Target, a Transcription regulator AsnC/Lrp ligand binding domain-containing protein from Chloroflexota: MKAHVLVKTQKMETANVVEVMRRVKGVVVADLTFGSYDAIAIVEAEDLNAPGRAIIREIRTLSGILDTITCLAVGATTPAGSR

Starting design, an antibody Fv with a heavy chain (HC) and a light chain (LC): VH: EVKLVESGGGLVQPGGSLRLSCATSGFTFSYYFMAWVRQPPGKALEWLAFIKNLNYKETTDYSASVKGRFTISRDNSQSILYLQMNTLRAEDSATYYCARSVGPFGTMDYWGQGTLVTVSA VL: QVLMTQTPLSLPVSLGDQASISCRSSQSLRFSEYINDLEWYLQKPGQSPKLLIYKASYRDSGVPDRFSGSGSGTDFTLKISRVEAEDLGVYYCFQTLHPPYTFGGGTKLEIK

Modelled complex:
């Protein structure tokens, strides 16, 4: 189960927030972004109910984060021939 | 259920080569960093290598003891991790474990059962 | 390379005792004021290692709360409040801040 967490950070904190997110267990990717949001985290969990929500809550509580939006990946699969 | 199974261990002469495999299931392999860790009989664990996930371009890091001799690689389509071991030495004799690493900085939360490599004349 | 020194090398206990295991690093493992890149693993006899603690003090899922990690910088401690038979084995600390990443030498927890 995969979720994308879009993150707004305080000015000058984005690089540190990215490195801290990379140290959250269940965050498989964290990077800077360009646009309306400053960073993204990709969260992998066996279940997006209790374990997944705990990971996303940990991200939300990190110092330097102003706001988050969570987008769930639901049921979309790549066709076998497109690899 | 997350599962990791190493294979390819055995007896090899000094200077020889061996390729270890780690077959994985129960998770989306391409999302995870993967690791090799070894343990000589009766001795401490030694980290050998990480390979990053697909998003981080599968770049690699090695311990000084194996850099230039060992190559970590992965096949995301088959969900298999590899360790190519060249120029083997007696001190490379150990049980070799593969592990799944969650995120860029450690947390090896699932480990295989290990495969034994013996380097002996 | 960061040297990781564990003490004691062997820790004999009676069941129900408190146990305390030390890990000292040759360089600071502090990534930031509140984050230290230090993990603890348990290897039970004949088994593969198992993650117990990450970021010095966070228990992995399913790890009993009698395990607690603490410390910062260069000095870290794993405590077991009441040792059970399933806790016996070798404990390793592991640092992930400074490549190449390194394990401690291990501490064997065993029955008196």
């Amino acid at each position: 189960m995969k979720a994308h967490v879009l993150v707004k950070t305080q000015k000058m904190e984005t690089a540190n927030v990215v490195e801290v997110m990379r140290r959250v267990k269940g965050v498989v990717v964290a990077d800077l972004t360009f646009g309306s949001y400053d960073a993204i985290a990709i969260v992998e969990a066996e279940d997006l109910n209790a374990p997944g929500r705990a990971i996303i809550r940990e991200i939300r509580t990190l110092s330097g984060i102003l706001d988050t939006i969570t987008c769930l990946a639901v049921g979309a699969t790549t066709p076998a021939g497109s690899r | 259920e997350v599962k990791l199974v190493e294979s390819g261990g055995g007896l090899v002469q000094p200077g020889g080569s061996l390729r270890l495999s780690c077959a994985t299931s129960g998770f989306t392999f391409s999302y995870y960093f993967m690791a090799w860790v070894r343990q000589p009989p009766g001795k401490a664990l030694e980290w050998l290598a990480f390979i990053k996930n697909l998003n981080y371009k599968e770049t690699t890091d090695y311990s000084a003891s194996v850099k230039g001799r060992f190559t970590i690689s992965r096949d995301n389509s088959q969900s298999i991790l590899y360790l190519q071991m060249n120029t083997l030495r007696a001190e490379d004799s150990a049980t070799y474990y593969c592990a799944r690493s969650v995120g860029p900085f450690g947390t090896m939360d699932y480990w295989g059962q290990g495969t034994l490599v013996t380097v002996s004349a | 390379q960061v040297l990781m020194t564990q003490t004691p090398l062997s820790l004999p206990v009676s069941l129900g005792d408190q146990a305390s295991i030390s890990c000292r690093s040759s360089q600071s493992l502090r990534f930031s004021e509140y984050i230290n890149d230090l993990e603890w693993y348990l290897q039970k006899p004949g088994q593969s290692p198992k993650l117990l603690i990450y970021k010095a003090s966070y228990r992995d899922s399913g790890v009993p709360d009698r395990f607690s990690g603490s410390g910062s910088g260069t000095d870290f401690t794993l405590k077991i409040s009441r040792v059970e038979a399933e806790d016996l084995g070798v404990y390793y600390c592991f640092q992930t801040l400074h490549p190449p990443y390194t394990f401690g030498g291990g501490t064997k927890l065993e029955i008196k």

Residues are numbered sequentially along each chain. Every structure here is a computer model, and each binding effect is a model's estimate, not a laboratory measurement. Whether any of these designs really binds is unknown.

What does the antibody face? The site is a patchwork of charge and grease. Target Arg22, Arg23 and Lys25 form a basic stretch, with Lys2 a separate positive charge. Target Glu19, Glu44, Glu58 and Asp31 supply negative charge. Between them lie Val20, Val28, Val29 and Ala30, which offer small hydrophobic surfaces and, in places, open backbone. In the starting model, HC covers the valines and much of the basic stretch, while LC works around Glu19, Arg23 and Glu58. Edits are tried on the best design so far, which we call the template.

## Trial 1: HC 102 and 104

If we make two edits in CDR-H3, HC valine 102 to alanine and HC proline 104 to leucine, do we lose affinity?

Result: No, we are predicted to gain it, and both edits enter the template.

Val102 lies against target Lys25 and Gly26. Ala102 keeps the Lys25 contact, and its backbone now hydrogen-bonds to the backbone of Gly26. Pro104 touches only Arg22; Leu104 reaches Val28 as well and adds a backbone-to-backbone hydrogen bond with Arg22. One likely reason is that proline has no backbone N–H to give, whereas leucine does. The edits come together, so neither earns the credit alone.

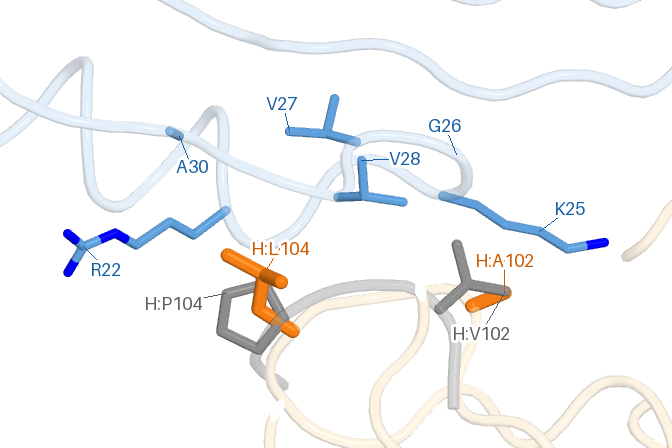
HC valine 102 to alanine and HC proline 104 to leucine, near target Arg22, Lys25, Gly26 and Val28, with the old side chains gray, the new ones orange and the target's residues blue. Each close-up shows one of several predicted models, with close polar atoms joined by dashes; a bond that most other predictions lack is treated as absent in the text.

## Trial 2: HC 31 and 105

Estimate whether HC tyrosine 31 to aspartate, in CDR-H1, with HC phenylalanine 105 to tyrosine, in CDR-H3, improves, impairs or maintains binding.

Result: Likely improves, in the model's estimate, and the template takes both edits.

Tyr31 rests on target Lys2, Val28 and Glu44. Asp31 gives up Val28 but forms a salt bridge with Lys2, at the price of sitting near the negative Glu44. Phe105 lies on Arg22; Tyr105 keeps that contact, touches Arg23 and hydrogen-bonds to Glu19. The new polar partners plausibly help, though the pair is not separated.

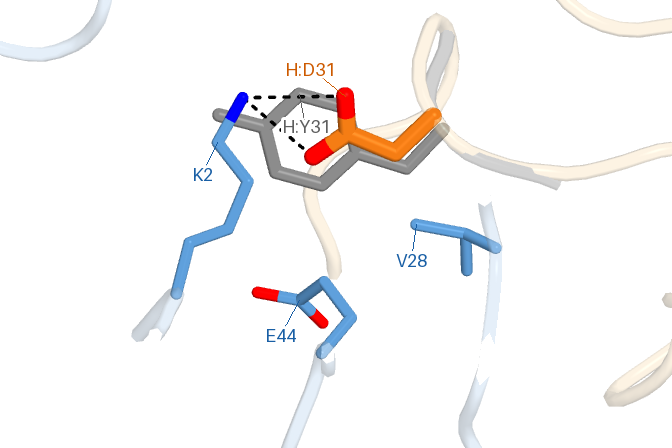
HC tyrosine 31 to aspartate, beside target Lys2, Val28 and Glu44.

## Trial 3: HC 102 and 104 again

Predict the consequence for target engagement of HC alanine 102 to glutamate with HC leucine 104 to methionine, both in CDR-H3.

Result: Probably much weaker engagement, so the template is unchanged.

In the template, Ala102 sits by target Lys25 and bonds through its backbone to Gly26, while Leu104 covers Arg22 and Val28. What replaces these contacts? We cannot say, because the model does not settle on a trustworthy arrangement for the variant. A glutamate near a lysine looks attractive on charge alone, yet the prediction goes the other way. Perhaps the larger side chain is hard to fit, but no contacts confirm it.

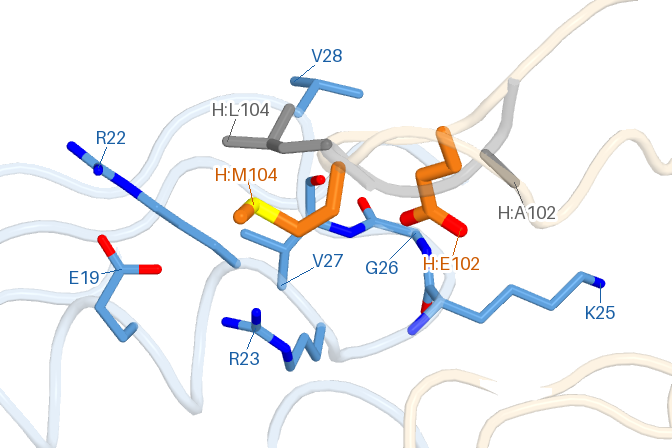
HC leucine 104 to methionine and HC alanine 102 to glutamate, laid onto the earlier design's pose near target Arg22, Lys25, Gly26 and Val28.

## Trial 4: HC 55 and 103

If the variant with HC asparagine 55 to tyrosine, in CDR-H2, and HC glycine 103 to aspartate, in CDR-H3, were made, would it lose grip on the target?

Result: No, its grip is predicted to tighten, and the template now carries both.

Asn55 touches only target Val29. Tyr55 keeps Val29 and adds contact and a hydrogen bond with Asp31. Gly103 has no side chain and only grazes the target; Asp103 lies against Arg23, where its negative charge is a plausible match. Each edit adds something, but the trial cannot divide the benefit.

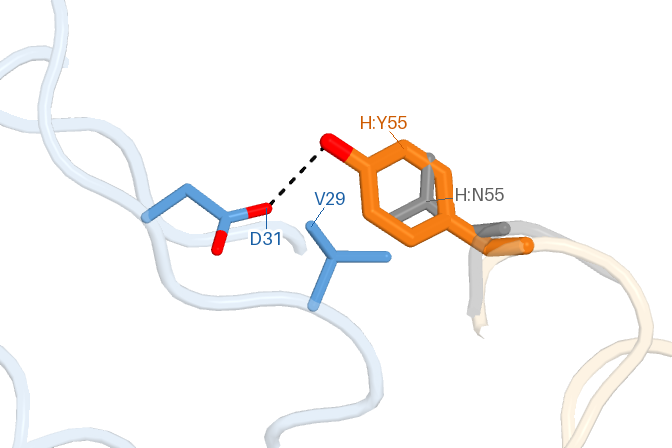
HC asparagine 55 to tyrosine, next to target Val29 and Asp31.

## Trial 5: HC 56 and 109

Kindly let me know what you would expect HC tyrosine 56 to histidine, in CDR-H2, and HC aspartate 109 to phenylalanine, in CDR-H3, to do to the strength of binding, if anything.

Result: Probably weaken it greatly, by the model's reckoning, so both edits are dropped.

Tyr56 is a busy residue: it lies on target Val29 and Asp31, hydrogen-bonds to Asp31 and also bonds to the backbone of Ala30. His56 keeps only glancing contacts. Asp109 rests on Lys25, and Phe109 finds no stable partner. Losing the tyrosine's reach and its bonds is a likely part of the damage, but the second edit may contribute.

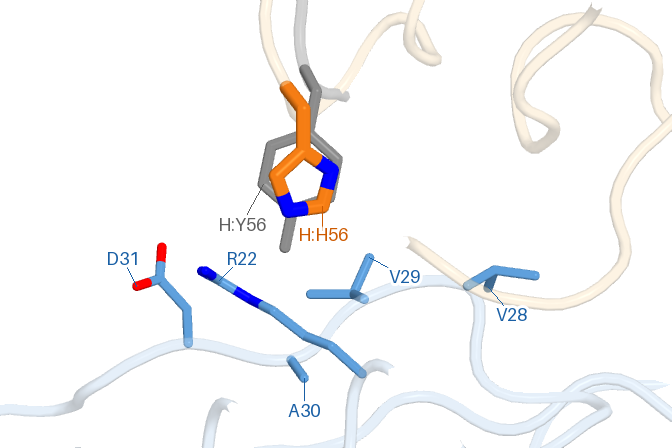
HC tyrosine 56 to histidine, near target Val28, Val29, Ala30 and Asp31.

## Trial 6: HC 56 and LC 58

If we make HC tyrosine 56 to methionine, in CDR-H2, and LC tyrosine 58 to tryptophan, in CDR-L2, do we lose affinity?

Result: Yes, predicted affinity falls sharply, and the template stays put.

Met56 cannot replace the side-chain hydrogen bonds of Tyr56 to target Asp31 and the Ala30 backbone, and it merely brushes Arg22. On LC, Trp58 gains fuller contact with Glu58, but LC Lys55 loses its salt bridge to that same glutamate. Both edits may hurt. Still, a second replacement of Tyr56 goes with a large predicted loss.

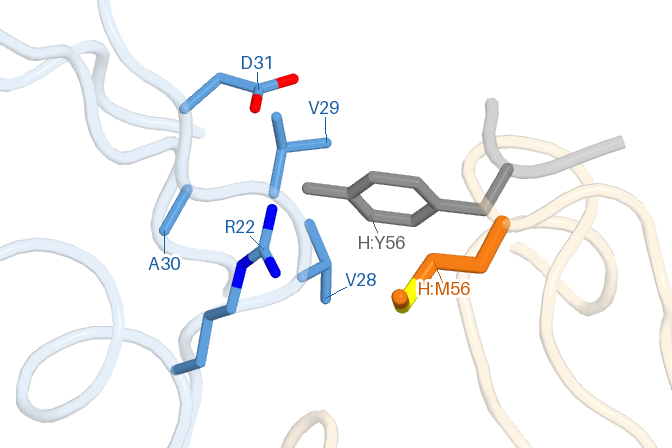
HC tyrosine 56 to methionine, near target Arg22, Val29, Ala30 and Asp31.

## Trial 7: LC 31 and 37

Estimate whether LC phenylalanine 31 to leucine with LC aspartate 37 to tyrosine, both in CDR-L1, improves, impairs or maintains binding.

Result: Likely impairs, on the computed ranking, and neither edit is kept.

Phe31 lies across target Glu19 and Arg23; the smaller Leu31 only skims Glu19 and Val20. Asp37 holds Arg23 in a salt bridge; Tyr37 still touches that arginine but carries no charge to pair with it. A new backbone hydrogen bond from LC Thr96 to Arg23 does not make up the predicted loss. Which edit costs more is open.

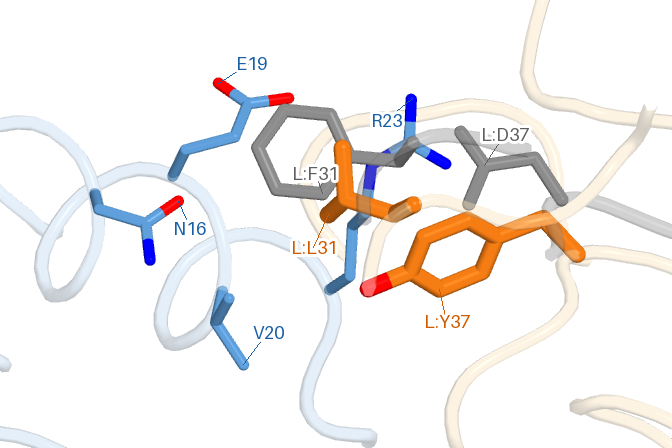
LC phenylalanine 31 to leucine and LC aspartate 37 to tyrosine, around target Glu19, Val20 and Arg23.

## Trial 8: HC 55 and 103 again

Predict the consequence for target engagement of HC tyrosine 55 to asparagine, in CDR-H2, with HC aspartate 103 to methionine, in CDR-H3.

Result: Probably far weaker engagement, so the template keeps Tyr55 and Asp103.

Asn55 retains target Val29 but loses Asp31. Met103 actually touches more of the target than Asp103 does, reaching Arg23, Val24 and Lys25. However, it brings no negative charge to this basic stretch, and neighboring HC Leu104 loses its backbone bond to Arg22. More contact, then, need not mean a better prediction.

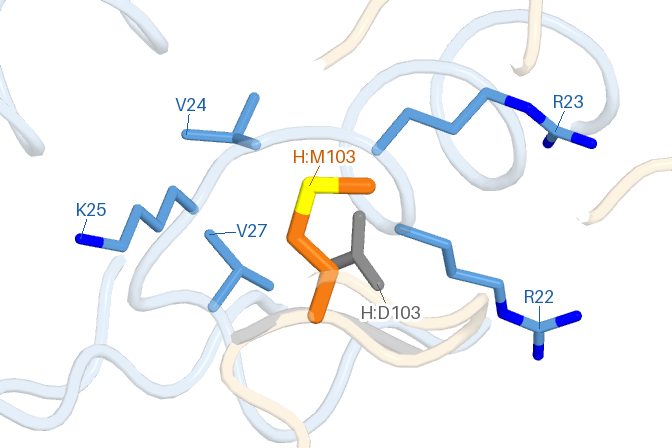
HC aspartate 103 to methionine, near target Arg23, Val24 and Lys25.

## Trial 9: larger side chains at HC 102 and 104

If the variant with HC alanine 102 to leucine and HC leucine 104 to tyrosine, both in CDR-H3, were made, would it lose grip on the target?

Result: Yes, its grip is predicted to loosen badly, and the template does not change.

Leu102 keeps the contact with target Lys25 and the backbone bond to Gly26. Tyr104 keeps its backbone bond to Arg22 but leaves Val28, Val29 and Ala30, all of which Leu104 covers. HC Asp103 also comes away from Arg23. The bulkier pair probably fits this surface less well, though we cannot say which residue is to blame.

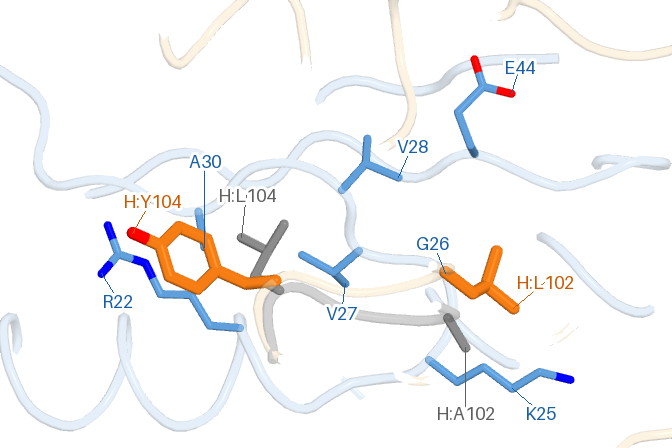
HC alanine 102 to leucine and HC leucine 104 to tyrosine, near target Arg22, Lys25, Gly26, Val28 and Ala30.

## Trial 10: HC 105 and LC 31

Kindly let me know what you would expect HC tyrosine 105 to serine, in CDR-H3, and LC phenylalanine 31 to arginine, in CDR-L1, to do to the strength of binding, if anything.

Result: Probably weaken it, according to the model, so the template stands.

Tyr105 hydrogen-bonds to target Glu19 and lies on Arg22 and Arg23. Ser105 bonds to Arg23 but loses the other two. Arg31 wins a salt bridge with Glu19, yet it also sits close to Arg23, positive beside positive. That repulsion and the lost aromatic surface are both plausible costs, and the trial does not rank them.

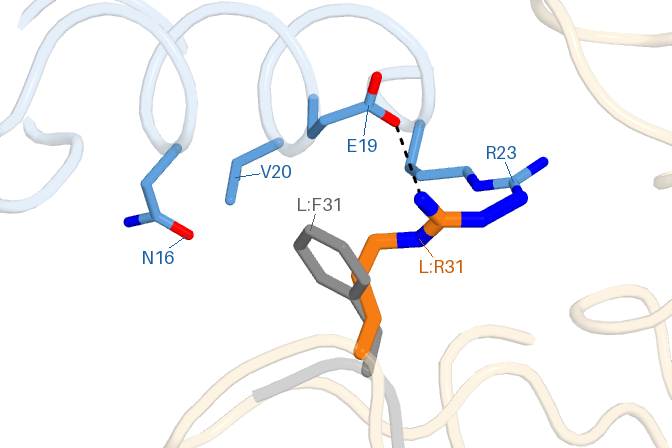
LC phenylalanine 31 to arginine, between target Glu19 and Arg23.

## Trial 11: HC 28 and LC 33

If we make HC threonine 28 to serine, in CDR-H1, and LC glutamate 33 to lysine, in CDR-L1, do we lose affinity?

Result: No, predicted affinity rises, and both edits join the template.

Thr28 hydrogen-bonds to target Glu44. Ser28 only rests against it, but HC Tyr32 takes up a hydrogen bond to the same glutamate, and HC Asp31 no longer crowds it. At LC 33, neither glutamate nor lysine holds a stable contact. These modest shifts do not clearly explain the gain, and its source remains unassigned.

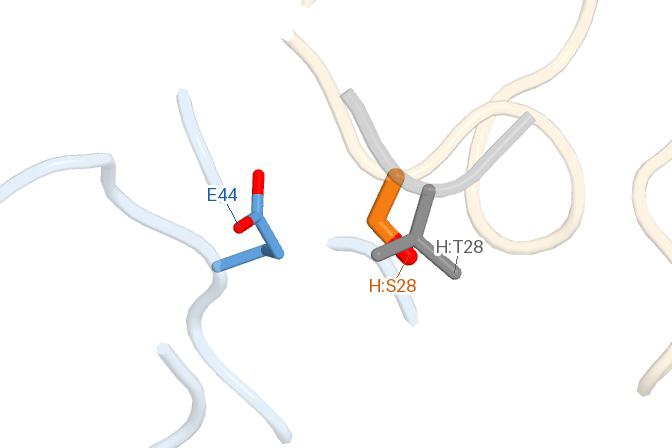
HC threonine 28 to serine, beside target Glu44.

## Trial 12: HC 32 and LC 58

Estimate whether HC tyrosine 32 to aspartate, in CDR-H1, with LC tyrosine 58 to arginine, in CDR-L2, improves, impairs or maintains binding.

Result: Likely impairs, and by a wide predicted margin, so neither edit is carried forward.

Tyr32 covers target Val28 and Glu44 and hydrogen-bonds to Glu44. Asp32 loses all that and puts a negative charge near a negative residue, a likely source of harm. Arg58 does gain a salt bridge with target Glu58, but the pair still ranks far lower. HC Tyr56 also loses its contact with Asp31.

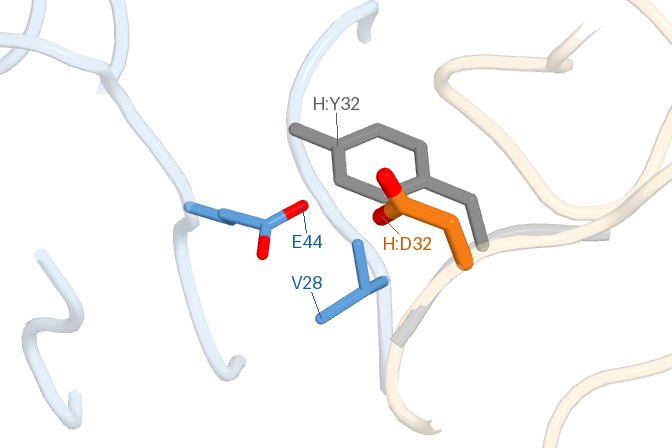
HC tyrosine 32 to aspartate, near target Val28 and Glu44.

## Trial 13: HC 102 and 103

Predict the consequence for target engagement of HC alanine 102 to valine with HC aspartate 103 to asparagine, both in CDR-H3.

Result: Probably weaker engagement, in the model's view, and the template is retained.

Val102 preserves both of Ala102's contacts, with target Lys25 and Gly26. Asn103 still touches Arg23 and even gains a hydrogen bond to its backbone. So why the loss? Asparagine lacks aspartate's negative charge, which may matter beside arginine. HC Asp31 and Tyr32 also lose contact with Val28, so the local contacts tell only part of the story.

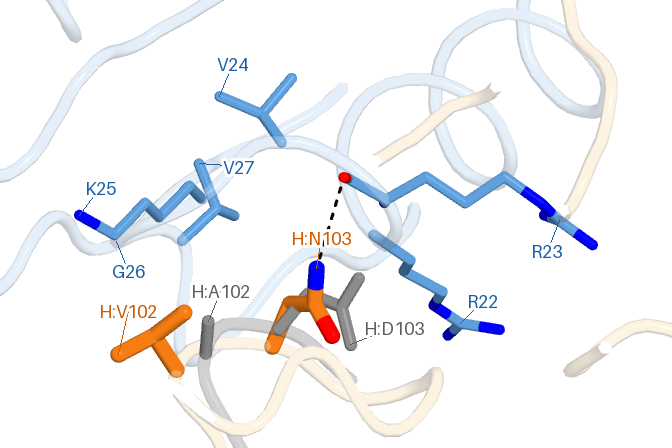
HC alanine 102 to valine and HC aspartate 103 to asparagine, near target Arg23, Lys25 and Gly26.

## Trial 14: HC 104 and LC 97

If the variant with HC leucine 104 to methionine, in CDR-H3, and LC leucine 97 to histidine, in CDR-L3, were made, would it lose grip on the target?

Result: No, its grip is predicted to stay about the same; with no gain to bank, the template remains as it is.

Met104 reproduces every contact of Leu104: the backbone bond to target Arg22 and the cover over Arg22, Val28, Val29 and Ala30. Both side chains are hydrophobic and similar in size, which probably explains the match. LC Leu97 has only a slight contact with Arg23, so His97 gives up little. Met104 also appears in the failed pairing with Glu102, which casts more suspicion on that glutamate, without proving it.

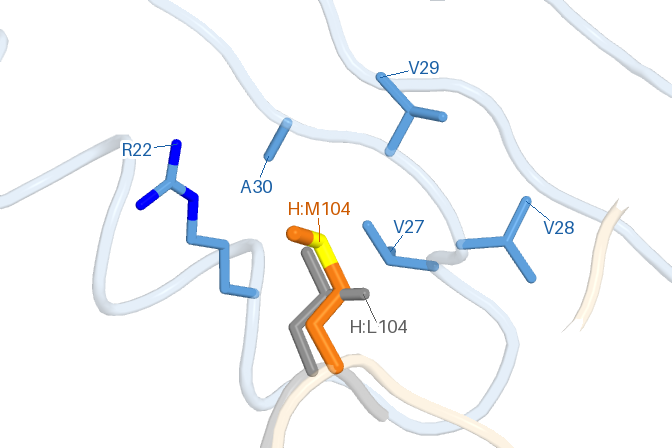
HC leucine 104 to methionine, over target Arg22, Val28, Val29 and Ala30.

## Trial 15: HC 103 and 104

Kindly let me know what you would expect HC aspartate 103 to serine and HC leucine 104 to proline, both in CDR-H3, to do to the strength of binding, if anything.

Result: Probably weaken it, the computation suggests, so the template keeps Asp103 and Leu104.

Ser103 makes only faint contacts where Asp103 lies against target Arg23. Pro104 still touches Arg22 but loses the backbone bond there, along with Val28, Val29 and Ala30. Proline's missing N–H is again a plausible factor, alongside the lost charge at 103.

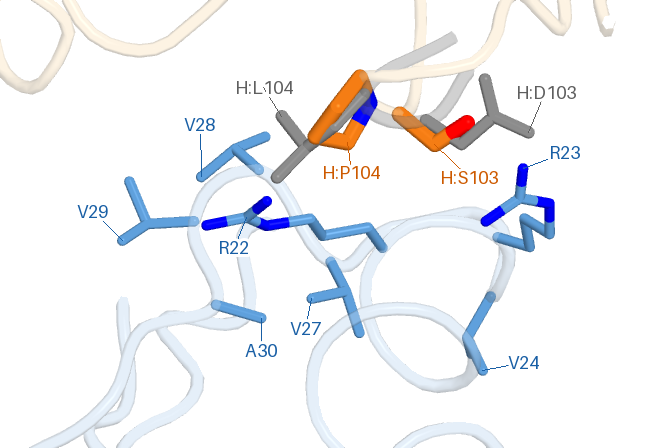
HC leucine 104 to proline and HC aspartate 103 to serine, near target Arg22, Arg23, Val28, Val29 and Ala30.

## Trial 16: HC 53 and LC 31

If we make HC asparagine 53 to arginine, in CDR-H2, and LC phenylalanine 31 to tryptophan, in CDR-L1, do we lose affinity?

Result: Yes, predicted affinity falls steeply, and the template is not altered.

Asn53 hydrogen-bonds through its side chain to the backbone of target Val28, and Phe31 lies on Glu19 and Arg23. The variant has no dependable modelled pose, so its new contacts cannot be read. Both replacements are larger, and crowding is possible, but the cause stays open.

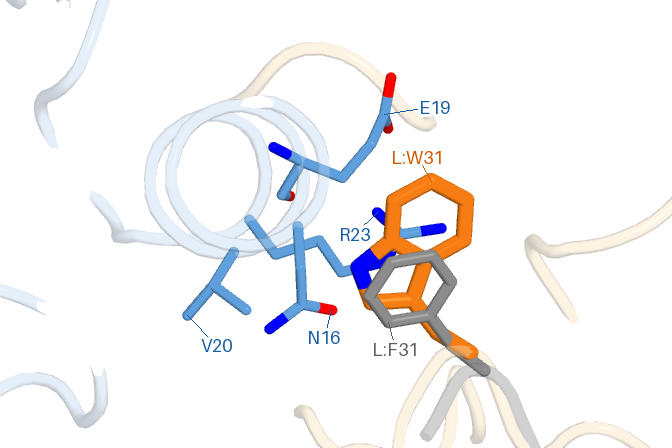
LC phenylalanine 31 to tryptophan, laid onto the earlier design's pose near target Glu19, Val20 and Arg23.

## What this target wants

The best design overall is the template that emerges from trial 11, predicted to bind far better than the start: VH: EVKLVESGGGLVQPGGSLRLSCATSGFSFSDYFMAWVRQPPGKALEWLAFIKNLYYKETTDYSASVKGRFTISRDNSQSILYLQMNTLRAEDSATYYCARSADLYGTMDYWGQGTLVTVSA VL: QVLMTQTPLSLPVSLGDQASISCRSSQSLRFSKYINDLEWYLQKPGQSPKLLIYKASYRDSGVPDRFSGSGSGTDFTLKISRVEAEDLGVYYCFQTLHPPYTFGGGTKLEIK

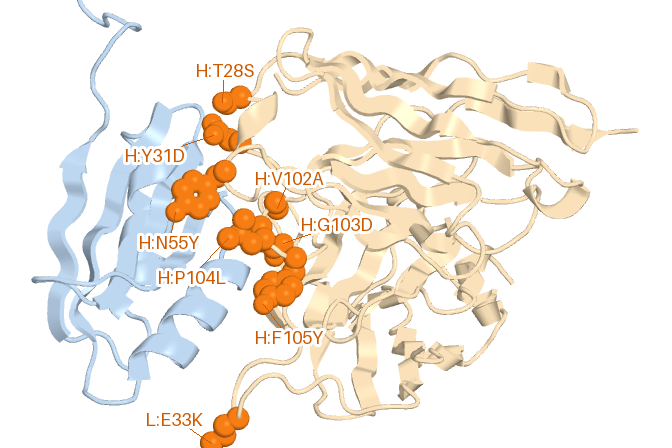
The whole final complex, with the target pale blue, the binder pale orange and the side chains that differ from the start shown as orange spheres.

What do the predictions favor? On HC, they favor tyrosine at 32, 55 and 56, where an aromatic ring and a polar group together serve the valines, Asp31, Glu44 and the Ala30 backbone. Position 56 looks especially demanding: histidine and methionine both go with large losses, though each has a companion edit. Asn53 supplies a side-chain bond to the Val28 backbone, and its one replacement, also paired, fares badly.

In CDR-H3, the predictions favor a small residue at 102, since valine, leucine and glutamate all appear in weaker pairings. At 103 they favor aspartate facing Arg23, over methionine, asparagine or serine. At 104 they favor a medium-sized, flexible hydrophobe: leucine works and methionine can match it, while proline and tyrosine sit in losing pairs. At 105, tyrosine reaches both Glu19 and the arginines.

Asp31 of HC suits Lys2, despite Glu44 nearby. On LC, phenylalanine at 31 and aspartate at 37 look worth keeping for Glu19 and Arg23. LC Lys55 and Asp60 pair with Glu58 and Lys25, but neither is tested directly.

What should we avoid? Negative charge crowding Glu44 without a partner, positive charge crowding Arg23, bulk at HC 102, and trading a well-bonded tyrosine for mere surface. Because every trial joins two edits, these remain leanings to test one edit at a time.